# Minibinder design against a bacterial thioesterase

The target is a bacterial thioesterase.

Target sequence: MAQLSALPLYSQQTIPVDYLDAMGHMNVRWYMALFDNATWRFFEAVGLDGGYFQRCHAGGFALKQFIHYWNEVQAGHTVSVRTRVVGRSDRRFHFMHFLINETTGQVAAGLESLGTHADLRLRKSSPLPPEIAERLDAHLQRDSGLDWEAPVCGVISV

Starting binder: GERFFFIEVEIAENVTREEVDEIMEEFNKFADEEDDDDFSILFEFSGNFNGDDYSSLIVTIVDYDGHLNDSLLEFIEALQKDFGFSVSFWADS

Here is the predicted structure of the unmutated complex.
Amino acid sequence: MAQLSALPLYSQQTIPVDYLDAMGHMNVRWYMALFDNATWRFFEAVGLDGGYFQRCHAGGFALKQFIHYWNEVQAGHTVSVRTRVVGRSDRRFHFMHFLINETTGQVAAGLESLGTHADLRLRKSSPLPPEIAERLDAHLQRDSGLDWEAPVCGVISV
Amino acid sequence: GERFFFIEVEIAENVTREEVDEIMEEFNKFADEEDDDDFSILFEFSGNFNGDDYSSLIVTIVDYDGHLNDSLLEFIEALQKDFGFSVSFWADS
């Protein structure tokens, strides 16, 4: 918990009763939805925003993802998503989101994701623009200085 | 359109945890050999934190624009023969 506070926060939400399943816990579908919202905020932070995508006819696409569900979440809990950059190539970016239950102090879930930048006119992956790559590198440099290892699954790499 | 493939591997009944790791490695190799910006793979351990005792791996594949139809099906059928897991296919057009 305290170790994660060094990572950028990209979303925070108090969970409404509407998110609960029949068993009284947050439905699994909402874990990914919370991560998707954080992914857009992370993209905006590195310059992969909607304006860029439209102007440059570009996209960001998931290639591989690995999600763990560690702890249940209840209505009224406040959760946040923080994100660690793990690595990148000329066109791919590897990052991990953590869903943190601020109410209980537990980490509720983790999403490891590998994505690629793509040219939508060519319909193929394409290199990241230098300014976006530099922003990803800044996040990577900060995150690589942490004294803990990202809990990666071992089958995802750039 | 996109095509969705839902592959569920029930660890406790059908496949050992070590075999699940082998299955994920095979999907990763397939993705790398297919040079693949054309699809995505999501691995999730389907939670039974709602009180069920099942533990399973769910693999969801989105085949962008149907580029992988024949090779993906052959790959899945070979794995299914080797490991005996259940597979569901879903097309979205």

All structures and binding outcomes here are computational predictions, and none has been measured.

## S46P

With S46P, the binder is predicted to bind better than the starting design, and this variant becomes the incumbent. Its loop residue Ser46 has no stable target contact, and Pro46 only grazes the target's Tyr69. Nearby, however, binder Phe49 gains contacts with target Trp70 and Asn71, while binder Asn28 loses a hydrogen bond to target Lys64. Proline restricts the backbone and may help by positioning the loop.

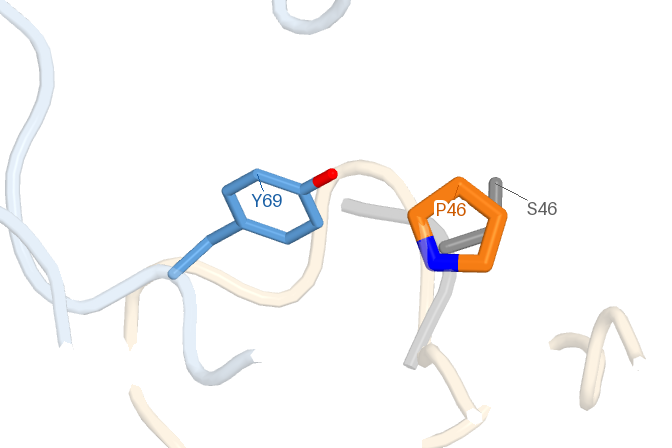
S46P beside target Tyr69, with the old side chain gray, the new one orange and the target blue. Only one of the repeated predictions is pictured each time, with dashes for its possible hydrogen bonds; the text goes by what most predictions agree on, which may be fewer bonds.

## D32T and L42K

Together, D32T and L42K come out far behind in the prediction. The incumbent's helix residue Asp32 forms a salt bridge with target Lys64, and its strand residue Leu42 rests against target Met32, Gln65 and Ile67. The variant cannot be placed reliably. Losing the charge pair or putting lysine on a largely nonpolar patch could each be responsible.

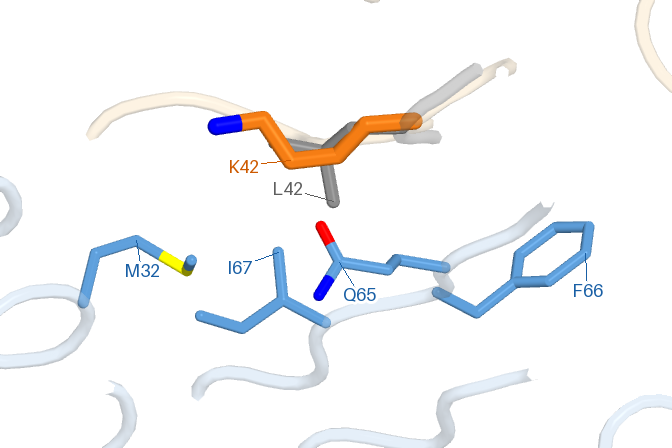
L42K with target Met32, Gln65, Phe66 and Ile67.

## I41L and L42F

The variant carrying I41L and L42F is predicted to bind far worse. In the incumbent, Ile41 makes backbone hydrogen bonds to target Leu63 and Gln65, pairing a binder strand with a target strand. Both replacements remain hydrophobic, so shape may be the problem, but there is no dependable model of the new contacts.

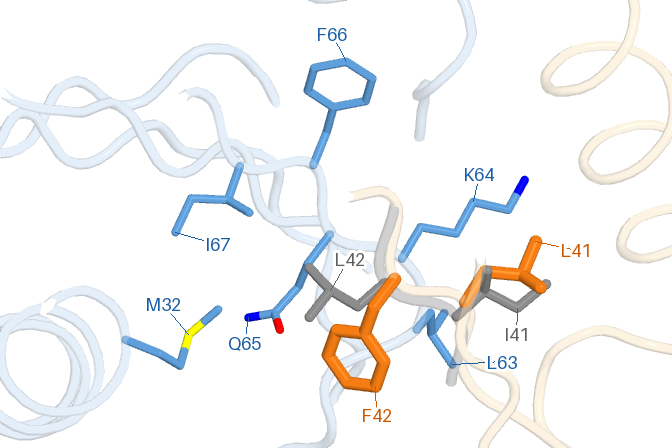
I41L and L42F with target Met32 and Leu63 through Ile67.

## F49G

F49G comes out behind in the prediction, with an uncertain binding position. The binder's loop residue Phe49 lies against target Val28, Tyr31 and Tyr69 through Glu72. Glycine removes the ring and adds flexibility, which probably costs the loop an anchor.

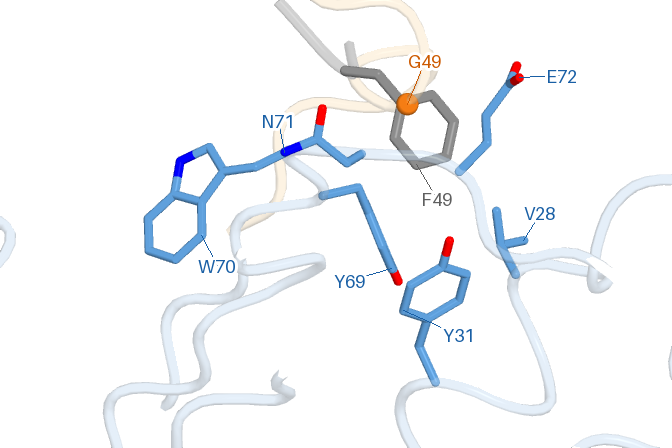
F49G with target Val28, Tyr31 and Tyr69 through Glu72.

## F43M

Predicted binding is far worse with F43M. Binder Phe43 continues the backbone pairing with target Gln65 and Ile67 and leans on target Phe66. Methionine could make the same backbone bonds, yet no reliable complex emerges, suggesting that the ring's bulk or flat shape matters.

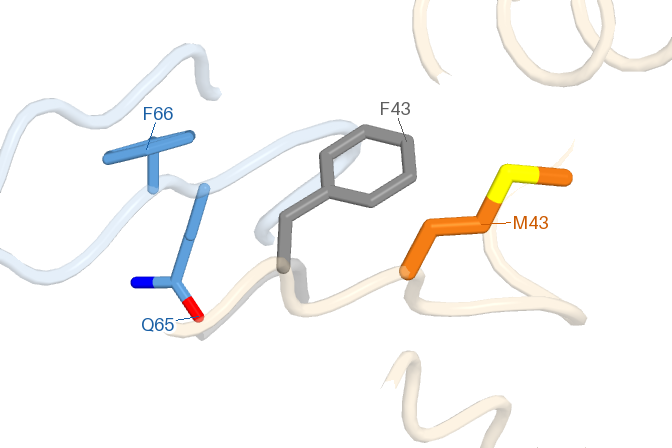
F43M overlaid on the incumbent's pose, near target Gln65 and Phe66.

## S40L and G47P

S40L with G47P comes out far ahead in the prediction, and both replacements pass into the incumbent. On the binder's strand, Ser40 touches target Ala62 and Leu63, whereas Leu40 also reaches Lys64 and Gln65. In the binder's loop, Gly47 has no lasting contact, whereas Pro47 meets target Val28 and Tyr69. Binder Phe49 meanwhile lets go of target Val28 and Tyr31. Added nonpolar surface and a stiffer loop may both help, but the two replacements cannot be credited separately.

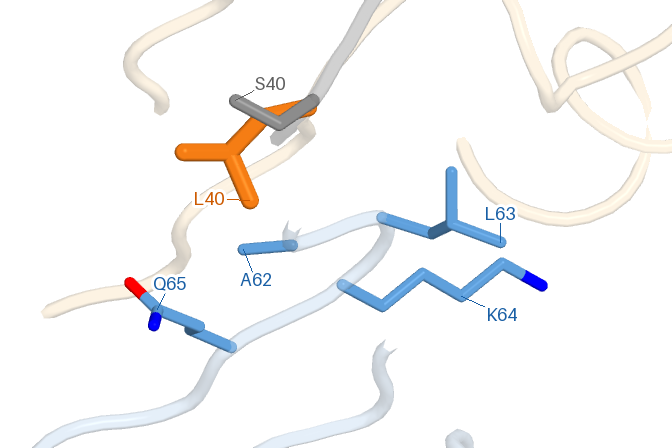
S40L with target Ala62, Leu63, Lys64 and Gln65.

## D32E and F43K

Combining D32E and F43K gives a variant predicted to bind far worse, with no trustworthy placement. Glutamate keeps the charge that binder Asp32 offers target Lys64 but lengthens its reach. Lysine puts a charge where binder Phe43 meets target Phe66. Given F43M, losing the ring may be explanation enough, leaving the effect of D32E unknown.

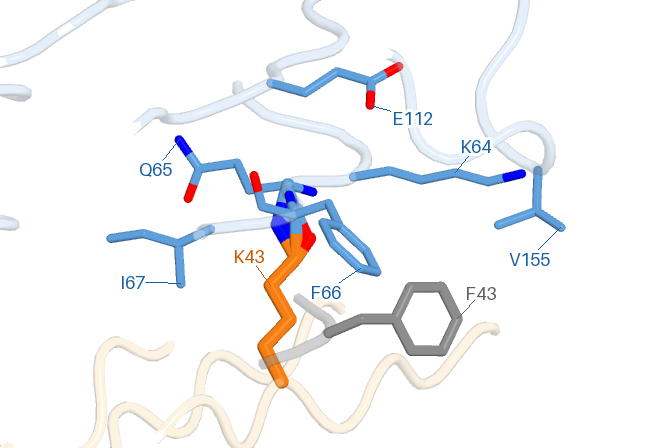
F43K with target Lys64 through Ile67, Glu112 and Val155.

## L40H and F45Y

The prediction puts L40H with F45Y far behind the incumbent. Binder Leu40 covers target Ala62 through Gln65, and the binder's loop residue Phe45 contacts target Phe66. Both replacements add polar groups that may be costly to bury, although the variant's position is too uncertain to show this.

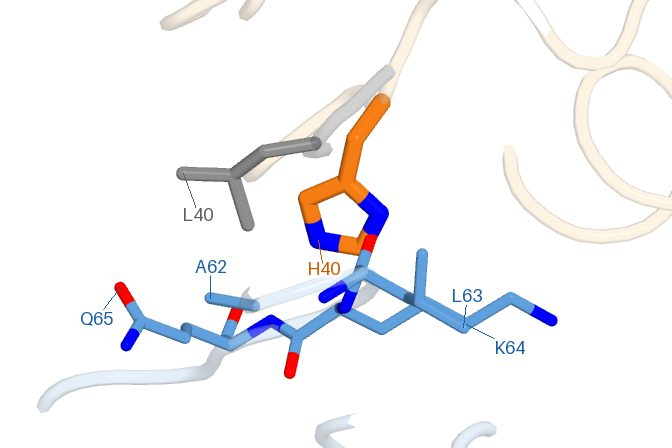
L40H overlaid on the incumbent's pose, near target Ala62 through Gln65.

## F49T

The F49T variant is predicted to bind far worse. Binder Phe49 spans target Tyr69 through Glu72, while Thr49 holds no consistent contact. The binder also shifts, and its Leu42 loses target Met32. As with glycine, a small side chain seems unable to stand in for the ring.

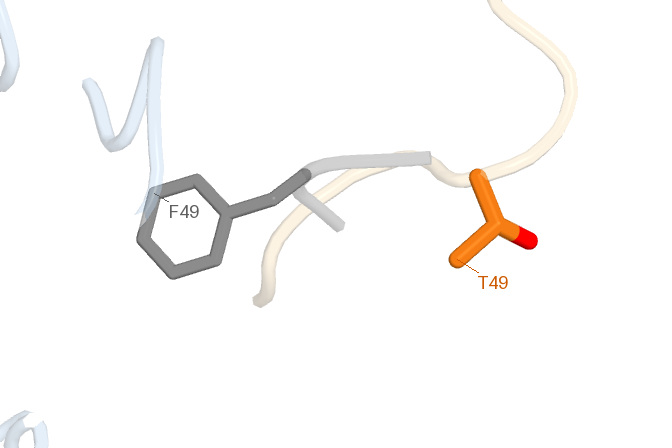
F49T with the old binder overlaid on the new pose and no target residue close enough to draw.

## L42F and Y64Q

Pairing L42F with Y64Q leaves the variant far behind in the prediction and without a credible binding mode. The incumbent's Leu42 contacts target Met32 and Gln65. Its loop residue Tyr64 sits against target Phe61 and hydrogen bonds to the backbone of target Ala62. Crowding at position 42 or lost aromatic packing at position 64 could explain the drop.

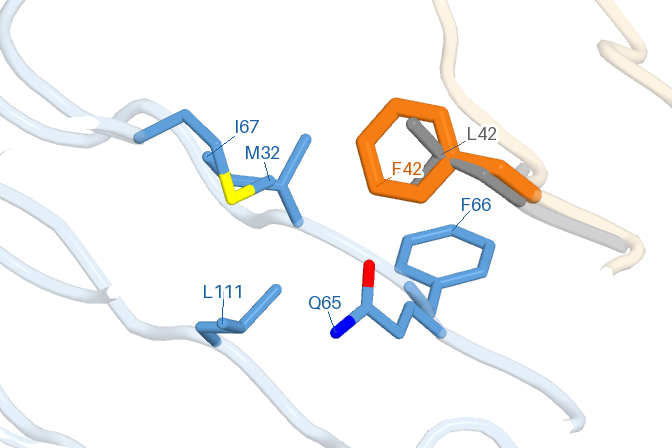
L42F with target Met32, Gln65, Phe66, Ile67 and Leu111.

## F43E and F49G

With F43E and F49G, the binder is predicted to bind far worse. It gives up both the ring that meets target Phe66 and the ring that spans target Tyr69 through Glu72, and its new contacts are unresolved. This agrees with the single replacements at both positions, and a charge near target Phe66 may add to the cost.

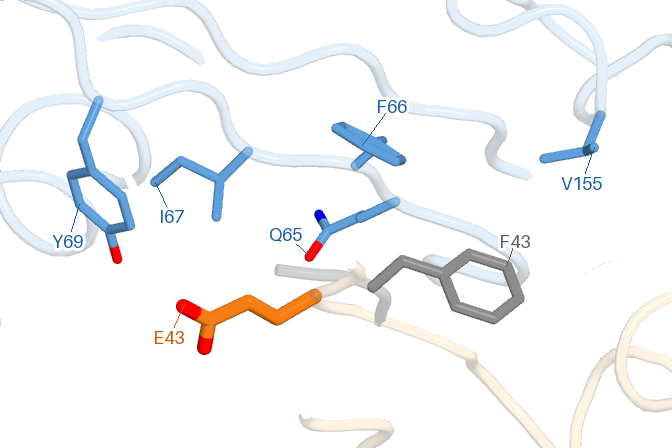
F43E overlaid on the incumbent's pose, near target Gln65, Phe66, Ile67, Tyr69 and Val155.

## L42M and F49G

L42M plus F49G comes out far behind in the prediction. Binder Leu42 touches target Met32 and Gln65, whereas Met42 touches Gln65 and Ile67. Binder Gly49 keeps none of the phenylalanine's contacts. The missing ring is a likely contributor, since F49G alone also falls behind, but the methionine may share the blame.

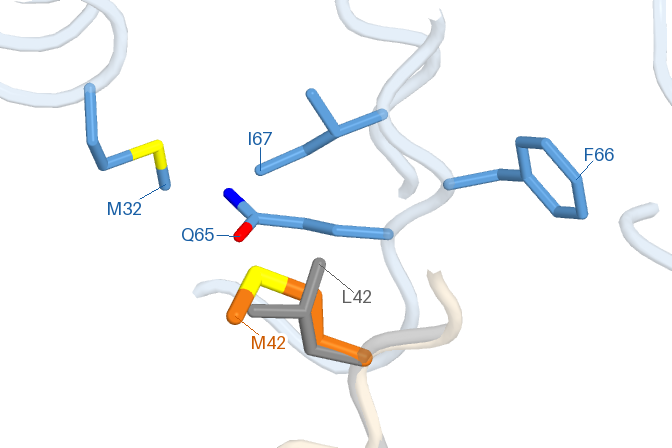
L42M with target Met32, Gln65, Phe66 and Ile67.

## D37M and F39V

The variant with D37M and F39V is predicted to bind better and becomes the incumbent. In a binder loop, Asp37 makes a salt bridge to target Arg92 and a hydrogen bond to target Ser125. Met37 trades these for packing against target Phe61, Ala118, Arg123 and Lys124. Binder Asp36 now hydrogen bonds to target Ser125, and binder Glu25 gains contact with target Val155.

Methionine plausibly suits this patch, where even arginine and lysine offer nonpolar stems. Binder strand position 39 only brushes target Ala62 and Leu63 with either residue, but an indirect contribution from F39V remains possible.

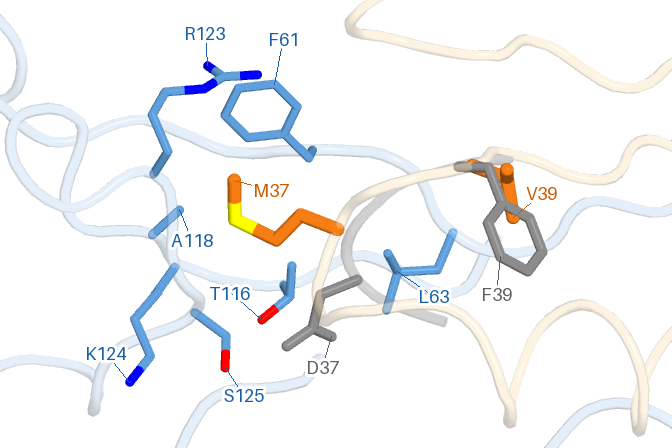
D37M and F39V with target Phe61, Leu63, Thr116, Ala118 and Arg123 through Ser125.

## I41F

I41F comes out behind in the prediction. Binder Phe41 retains the backbone bonds to target Leu63 and Gln65. Elsewhere, binder Asn28 loses its hydrogen bond to the backbone of target Val155, and binder Asp36 loses its packing against target Ser125. The larger side chain may nudge neighboring parts of the binder out of place.

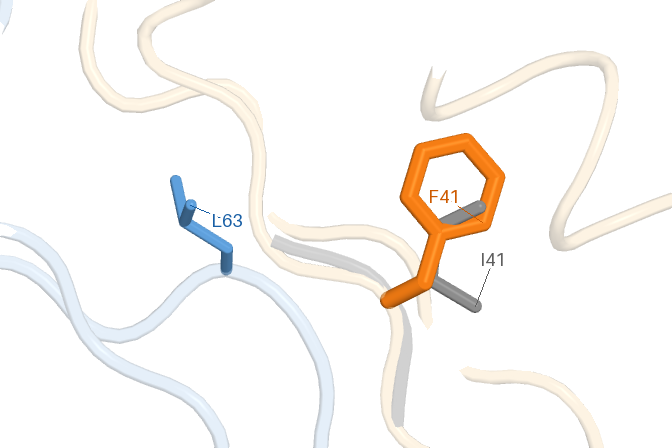
I41F beside target Leu63.

## I41F and L42M

Predicted binding is worse when I41F comes with L42M. The backbone bonds at position 41 persist, but binder Met42 keeps only target Met32 and Gln65, dropping Ile67. Binder Met24 also loses target Val155. Because I41F falls behind by itself, the effect of L42M is unclear.

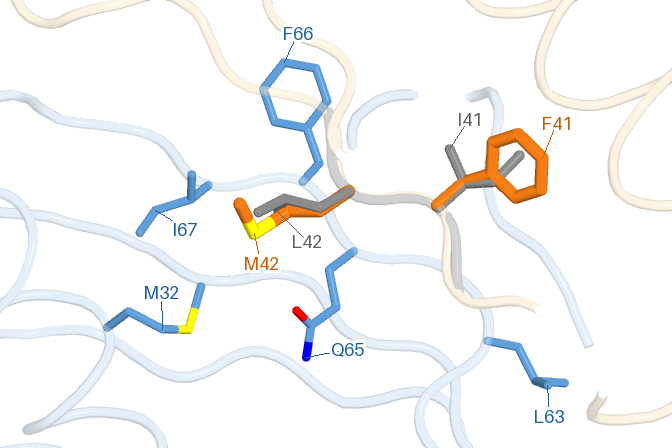
I41F and L42M with target Met32, Leu63, Gln65, Phe66 and Ile67.

## M37T and I41Q

M37T with I41Q is predicted to bind far worse, and the complex is poorly defined. Threonine is probably too short to cover target Phe61, Ala118, Arg123 and Lys124 as binder Met37 does. A polar glutamine at position 41 may also unsettle the binder's pairing strand.

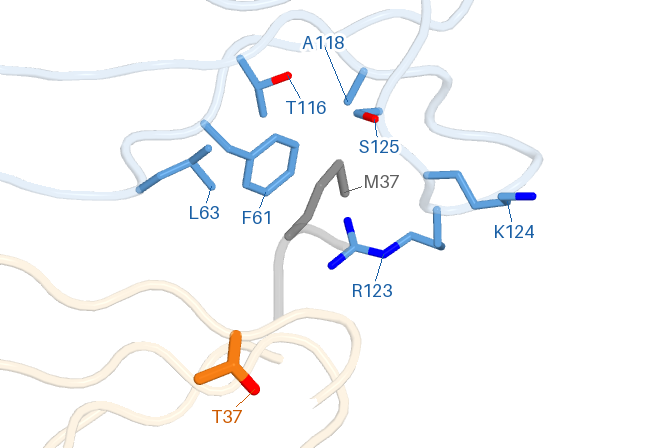
M37T overlaid on the incumbent's pose, near target Phe61, Leu63, Thr116, Ala118 and Arg123 through Ser125.

## The final design

The best design carries D37M, F39V, S40L, S46P and G47P. It is predicted to bind far better than the start, with a confidently modelled interface.

Final binder: GERFFFIEVEIAENVTREEVDEIMEEFNKFADEEDDMDVLILFEFPPNFNGDDYSSLIVTIVDYDGHLNDSLLEFIEALQKDFGFSVSFWADS

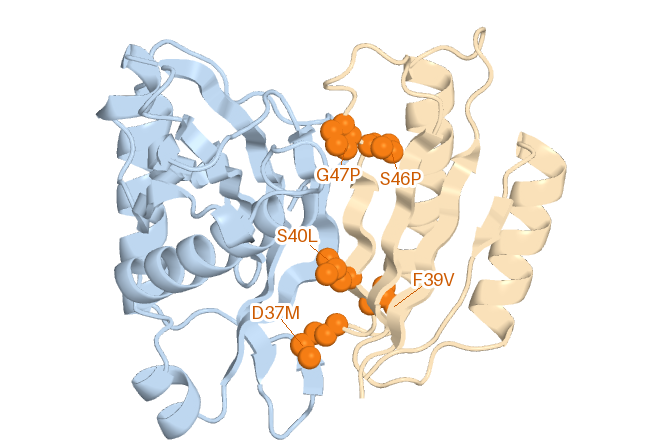
The final complex, with the target pale blue, the binder pale orange and the side chains that differ from the start as orange spheres.

## What this target wants

The predictions favor a binder strand that pairs, through the backbones of Ile41 and Phe43, with target Leu63, Gln65 and Ile67. Along it, they prefer aliphatic side chains at positions 40 to 42 and an aromatic ring at 43, against target Phe66. In the flanking loops, they favor Phe49 against target Tyr69 through Glu72 and proline at 46. Pro47 and a long nonpolar Met37 also appear to suit the site, though, like Leu40, each arrives with a second replacement.

The favored design also keeps binder Phe45 on target Phe66 and binder Tyr64 on target Phe61. Its acidic Asp32 and Asp65 form salt bridges with target Lys64 and Arg123, respectively, and its Glu44 hydrogen bonds to target Tyr69. No variant isolates these contacts.

The predictions argue most directly against removing the rings at binder positions 43 and 49 or adding one at 41. Paired replacements also suggest avoiding lysine or phenylalanine at 42 and polar side chains at 37, 40 and 41.